User: The target is a SirA-like protein from Euryarchaeota, and the binder is a nanobody.

Target sequence: MNDFTELTCTNLMIKLKILLKKLAPGETLSFFATREQVDNTCAPFSSNGYQVVWDQEAENRYLVRIGK

Starting design: QVQLVESGGGLVQAGGSLRLSCAASGFTFSDHVMAWFRRAPGKEREFVAAIGGSGDFTYYADSVKGRFTISRDHAKNTVSLQMNSLRPEDTAVYYCAATTLRGFSVRDEGSYDYWGQGTRVTVSA

Computed backbone of the complex, before any changes:
Amino acid sequence: MNDFTELTCTNLMIKLKILLKKLAPGETLSFFATREQVDNTCAPFSSNGYQVVWDQEAENRYLVRIGK
Amino acid sequence: QVQLVESGGGLVQAGGSLRLSCAASGFTFSDHVMAWFRRAPGKEREFVAAIGGSGDFTYYADSVKGRFTISRDHAKNTVSLQMNSLRPEDTAVYYCAATTLRGFSVRDEGSYDYWGQGTRVTVSA
Repeated sequence: MNDFTELTCTNLMIKLKILLKKLAPGETLSFFATREQVDNTCAPFSSNGYQVVWDQEAENRYLVRIGK
Repeated sequence: QVQLVESGGGLVQAGGSLRLSCAASGFTFSDHVMAWFRRAPGKEREFVAAIGGSGDFTYYADSVKGRFTISRDHAKNTVSLQMNSLRPEDTAVYYCAATTLRGFSVRDEGSYDYWGQGTRVTVSA
């Protein structure tokens, strides 16, 4: 399980753009993120043809899953 | 017309097991996140579990982790909830739900657009 909580939102955006371009139909990218990363970086991908879902696992720690 | 129909509820003693099923019709099943929620007497509806439409991801409420398993059968357009090690506090009406939203928190009941009428589970001490 990937943990992206240490990345800045800028670096996470760059990483997600690369990883999501490689994502095949039916595949899901899963990782841990902070609340700020979910709100500012992860969730907006739902406007770019991706399904983005999350749930809180702990204080400031969210399990995010992104698929096509 | 979109329909979700739950089944499999009943009376069971603590420590027992039940399997709930939710039959879906009237939409493209594989495009929807599906979830189970429950409402205990006198309480608000709470999240139980969710499963992705096209992937193998799942989420569980802390209170059911390790005891309940959500699964889906795309050929039959069904979602199931296997409930093991049942406790009296699991007594509730269980609802199947679905959403077409693309970005949301899975435990947010306000994000789910379609709901079944519910199936009652009673766990006796």

How does this design sit on the target?

Expert: Its CDR3 loop runs alongside a target strand, with binder Arg102, Phe104 and Val106 making backbone-to-backbone hydrogen bonds to target Val52 and Trp54. From CDR2, Phe57 and Tyr59 lie against target Val53 and Arg65. Binder Arg107 and Lys65 form salt bridges with target Asp55 and Glu57, respectively. Numbering is sequential along each chain, not by an antibody scheme. All structures and binding effects here are computed, with no experimental test.

User: What do F57Y and S105N do together?

Expert: The pair ranks lower than the start. Binder Phe57 originally touches target Val53 and Arg65, while Ser105 rests against target Trp54. The changes add a hydroxyl and a larger amide, but the variant cannot be placed reliably, so neither can be singled out.

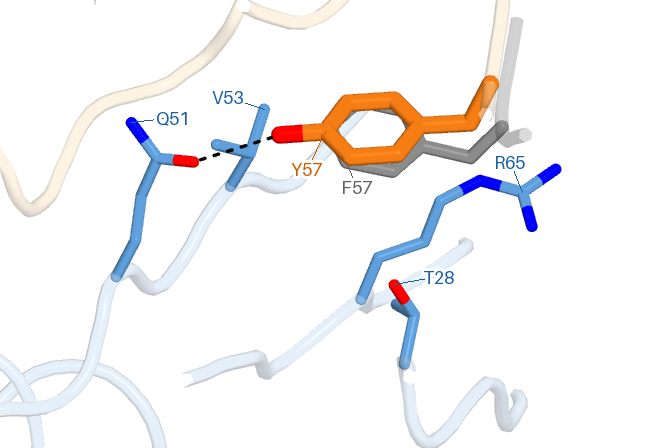
F57Y near target Val53 and Arg65, with the old side chain gray, the new one orange and target residues blue. Only one of the repeated predictions is pictured each time, with dashes for its possible hydrogen bonds; the text follows the consensus of the predictions, so the two can differ.

User: What about G103I?

Expert: It is predicted to bind much more weakly. Binder Gly103 only grazes target Ser46, Val52 and Trp54. With no dependable structure for the variant, one guess is that isoleucine, branched right beside the backbone, fits this stretch of loop poorly.

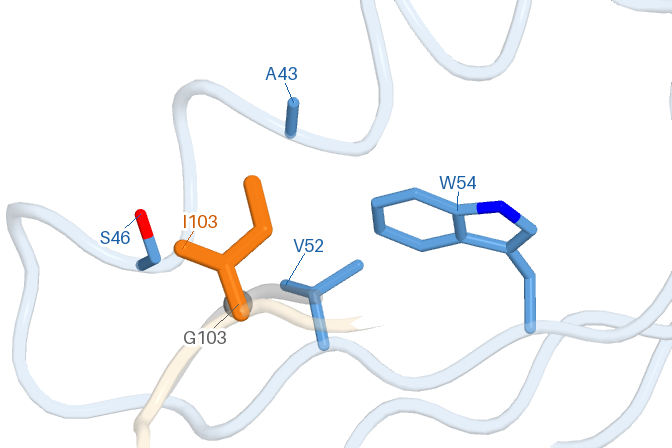
G103I beside target Ala43, Ser46, Val52 and Trp54.

User: How does F104Y with V106A fare?

Expert: This trial ranks far lower. Both original residues pair with the target's backbone and touch its Val53. Adding a hydroxyl and trimming the valine may disturb that nonpolar contact, though the new arrangement is uncertain.

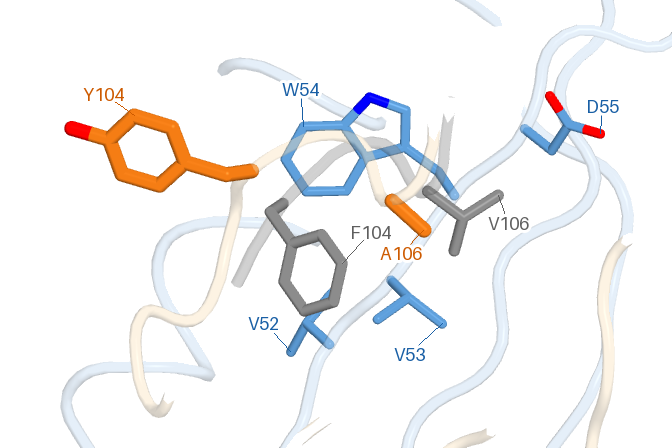
F104Y and V106A along target Val52 through Asp55.

User: And T58E with R107H?

Expert: That combination is inferior by the score. Binder Thr58 uses its backbone to hydrogen-bond with target Arg65, and Arg107 pairs with target Asp55. Histidine, shorter and mostly neutral, probably gives up the salt bridge, but no trustworthy placement confirms this.

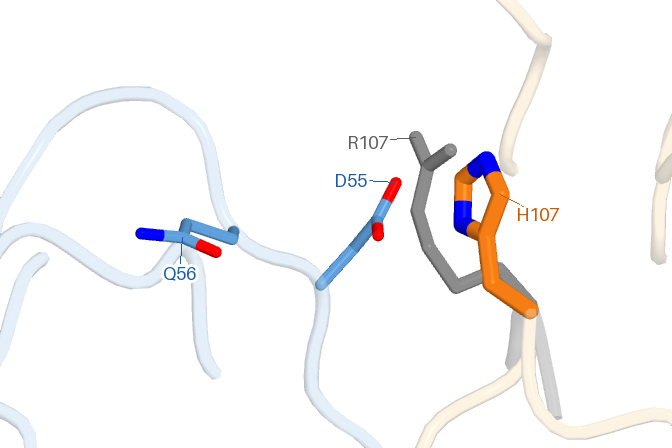
R107H near target Asp55 and Gln56.

User: Suppose F57Y comes with R107N?

Expert: Predicted binding is much weaker. The changes alter both the ring against target Val53 and the charge facing target Asp55. Asparagine cannot form a salt bridge, which may contribute, although the variant's contacts are unresolved.

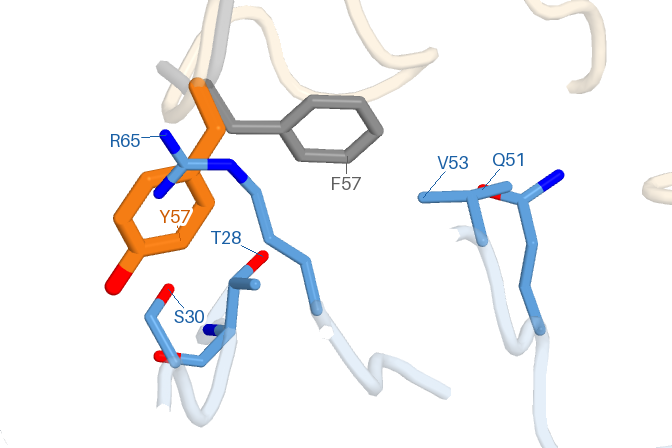
F57Y laid onto the earlier design's pose, near target Val53 and Arg65.

User: What happens with Y59W and R102Q?

Expert: The design ranks far lower. Binder Tyr59 hydrogen-bonds to the backbone of target Val53 and Leu63, and Arg102 to that of target Gly49. Tryptophan lacks tyrosine's hydroxyl and glutamine has less reach than arginine, so both sites may suffer. No clear binding arrangement emerges.

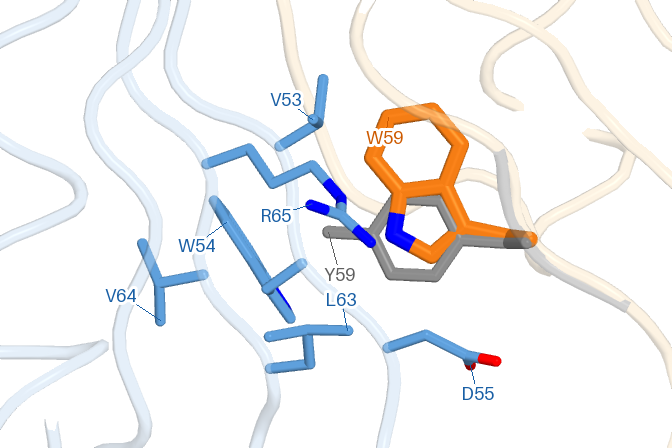
Y59W overlaid on the earlier design's pose, among target Val53, Asp55, Leu63 and Arg65.

User: And R102Q alone?

Expert: It ranks lower than the start. Glutamine may lose arginine's contacts with target Gly49 and Gln51, though its placement is uncertain. The drop is smaller than with Y59W included, suggesting that the tryptophan carries a cost of its own.

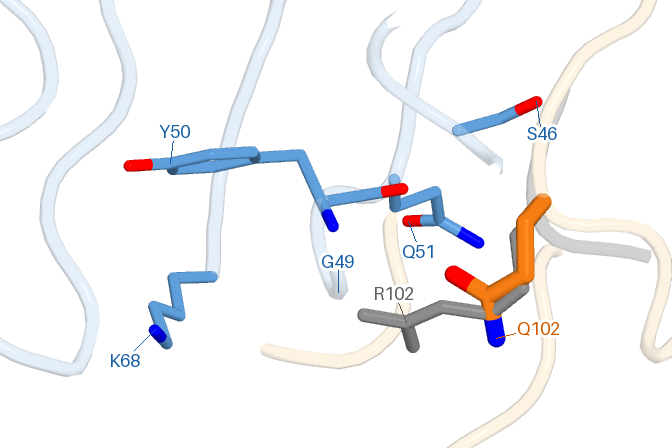
R102Q near target Gly49, Tyr50 and Gln51.

User: What comes of T58I with G103R?

Expert: This pair is predicted to bind more tightly and becomes the best design so far, so both changes carry forward. Where glycine hardly reaches the target, binder Arg103 lies against target Ala43, Ser46 and Trp54, hydrogen-bonding to Ser46 and the Ala43 backbone. A flexible chain with a polar tip plausibly suits this helix better than isoleucine does.

Binder Ile58 loses the backbone bond to target Arg65. Elsewhere, binder Asp56 now meets target Thr28, and the backbone of binder Leu101 bonds to target Gln51. The contacts point toward the arginine, but the trial does not separate the changes.

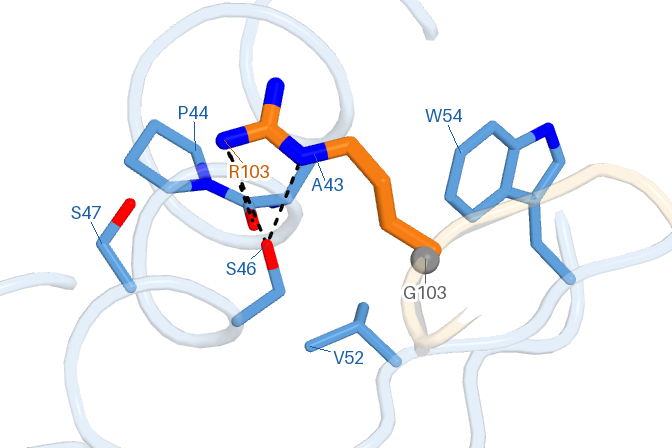
G103R beside target Ala43, Ser46 and Trp54.

User: From that design, what does R107L do?

Expert: It is far inferior by the score. Binder Arg107 offers a positive charge to target Asp55, whereas leucine offers only hydrocarbon. Losing that pairing is a likely cause, although the variant has no reliable modelled position.

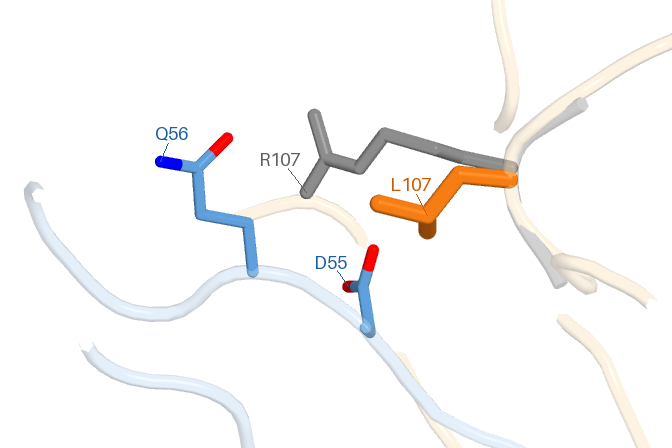
R107L laid onto the earlier design's pose, near target Asp55 and Gln56.

User: How about R102K with R103G?

Expert: They rank lower than the best design so far. Binder Lys102 keeps the backbone pairing with target Val52, touches target Ser46, and trades packing against target Gln51 for a backbone hydrogen bond. Gly103 gives up arginine's bonds to the target helix. That fits a useful role for Arg103, though the lysine may also matter.

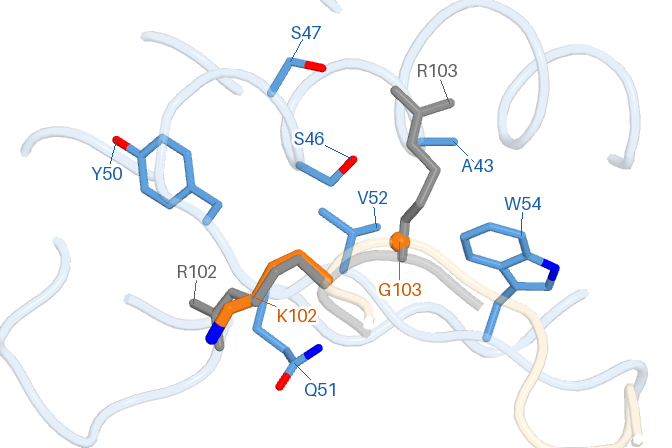
R102K and R103G near target Ala43, Ser46, Gln51 and Val52.

User: What is the effect of F57W?

Expert: It ranks far higher and joins T58I and G103R in the best design so far. Binder Trp57 retains phenylalanine's contacts with target Val53 and Arg65, extends to target Thr28, and hydrogen-bonds to target Gln51. The broader indole ring probably covers this patch more fully while supplying an NH donor.

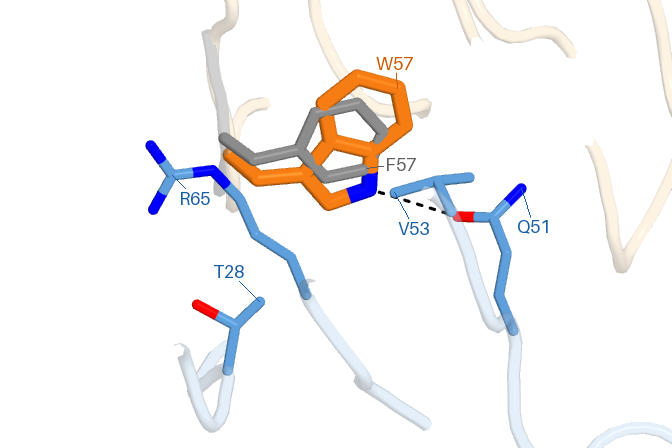
F57W among target Thr28, Gln51, Val53 and Arg65.

User: What if Y59Q and R102H are added?

Expert: Binding is expected to be much weaker. Binder Tyr59 spans target Val53, Trp54, Asp55, Leu63 and Arg65, a surface glutamine is unlikely to cover as well. Histidine also replaces the arginine lying against target Gln51. The new complex is too uncertain to show which matters more.

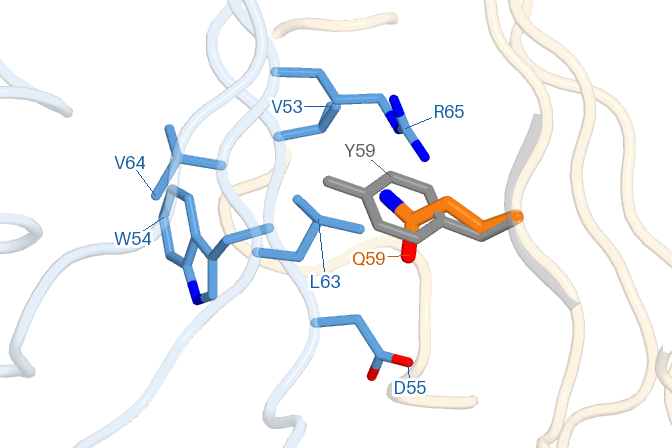
Y59Q overlaid on the earlier design's pose, near target Val53, Trp54 and Leu63.

User: And Y59W with R107D?

Expert: This variant ranks far lower. It removes the hydroxyl that bonds to the target backbone and puts a negative charge where Arg107 meets target Asp55. Crowding and repulsion are both plausible, but there is no credible placement to check them against.

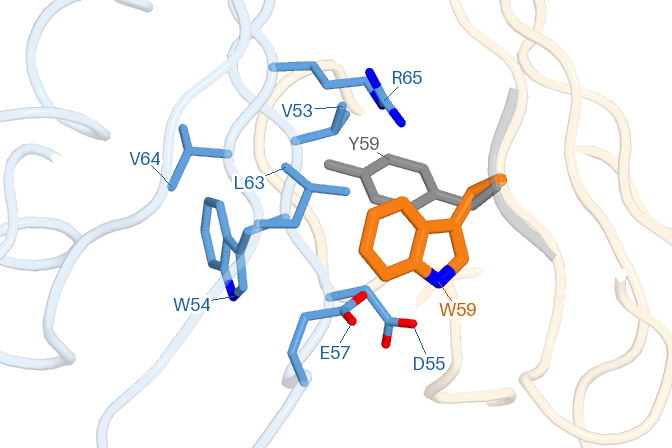
Y59W laid onto the earlier design's pose, beside target Val53, Asp55, Glu57 and Leu63.

User: How does V106L compare?

Expert: By the score, it is greatly inferior. Like valine, binder Leu106 touches target Val53 and Asp55 and keeps the backbone bond to Trp54. However, binder Tyr59 loses its hold on target Val53 and Trp54 and gains hydrogen bonds to Asp55 and Glu57, while binder Asp56 picks up target Gly26. The extra bulk seems to shift neighbouring contacts even though its own survive.

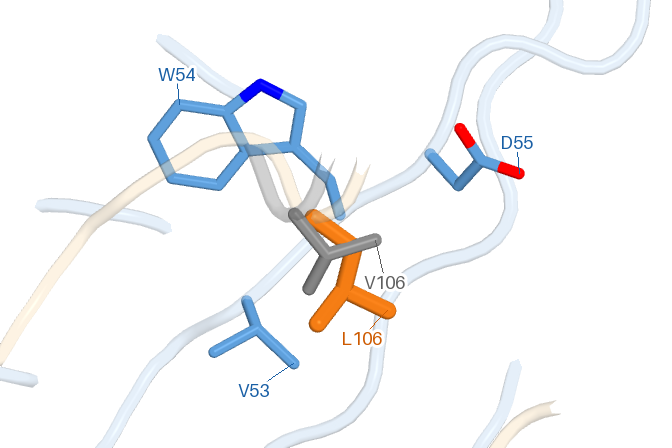
V106L against target Val53, Trp54 and Asp55.

User: What does F104Y do by itself?

Expert: The prediction is much weaker binding. Binder Phe104 sits against target Val53, bonded through its backbone to Val52 and Trp54. Only a hydroxyl is added, suggesting little tolerance for extra length or polarity here, but without a settled structure the cause stays open.

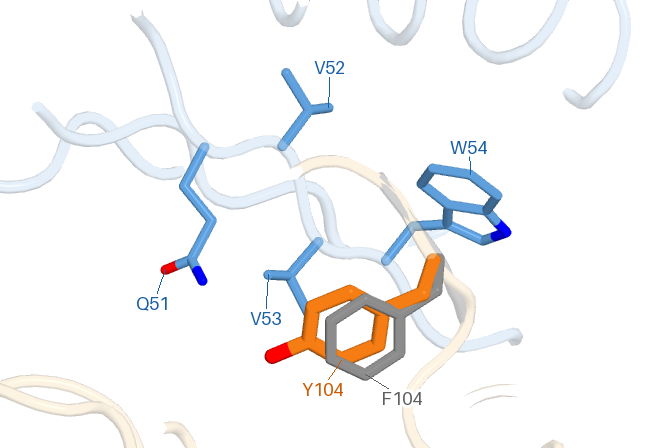
F104Y beside target Gln51 through Trp54.

User: What about D56G with W57Y?

Expert: Together they rank far lower. Binder Gly56 loses aspartate's contact with target Thr28 and only brushes target Gly26. Tyr57 keeps all of tryptophan's partners, including the hydrogen bond to target Gln51, and binder Arg103 regains contact with target Trp54. These contacts hardly explain so large a drop. A smaller ring or a looser loop might.

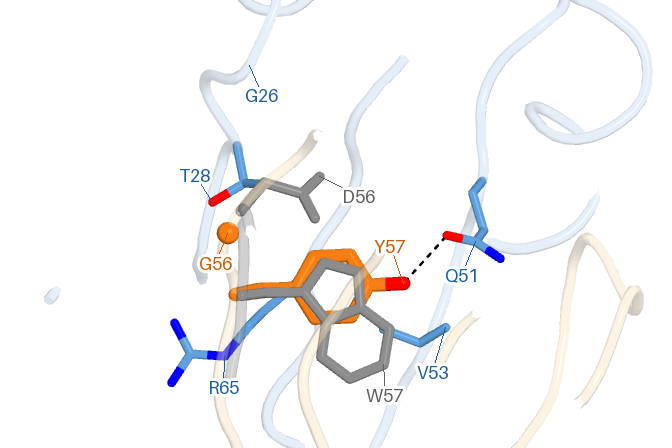
D56G and W57Y near target Gly26, Thr28, Gln51, Val53 and Arg65.

User: Which design is best overall, and what does this target want?

Expert: The design carrying F57W, T58I and G103R is best, ranking far higher than the start. Its interface is predicted with moderate confidence.

Final design: QVQLVESGGGLVQAGGSLRLSCAASGFTFSDHVMAWFRRAPGKEREFVAAIGGSGDWIYYADSVKGRFTISRDHAKNTVSLQMNSLRPEDTAVYYCAATTLRRFSVRDEGSYDYWGQGTRVTVSA

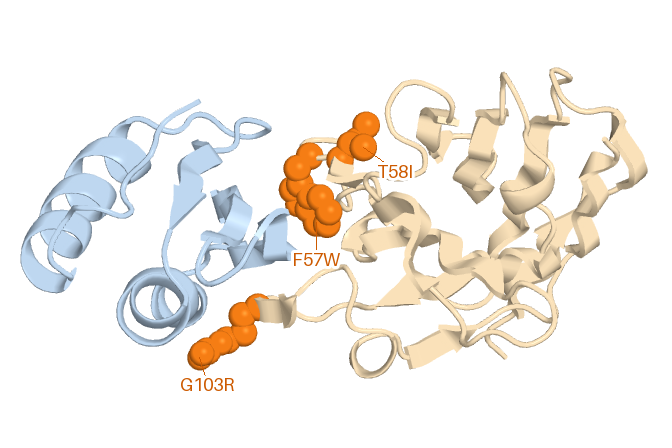
The final complex, with the target pale blue, the binder pale orange and side chains that differ from the start as orange spheres.

The predictions favor a CDR3 whose backbone pairs with target Val52 and Trp54, with binder Phe104 and a compact Val106 against target Val53. Around that core, they favor Arg102 along target Gln51, a positive Arg107 facing target Asp55, and Tyr59, whose ring and hydroxyl engage neighbouring target strands.

The clearest gain comes from a broad tryptophan ring at binder position 57. A long, polar arginine at 103 also appears useful beside target Ala43 and Ser46, though it arrives together with Ile58 and its hydrogen bonds are absent from the final model.

On the binder, the predictions disfavor glutamine at 102, isoleucine at 103, tyrosine at 104, and leucine at 106 or 107. Replacing Tyr59 also looks costly, although that evidence comes from paired changes. Along the paired strand, even a seemingly conservative change can sharply weaken predicted binding.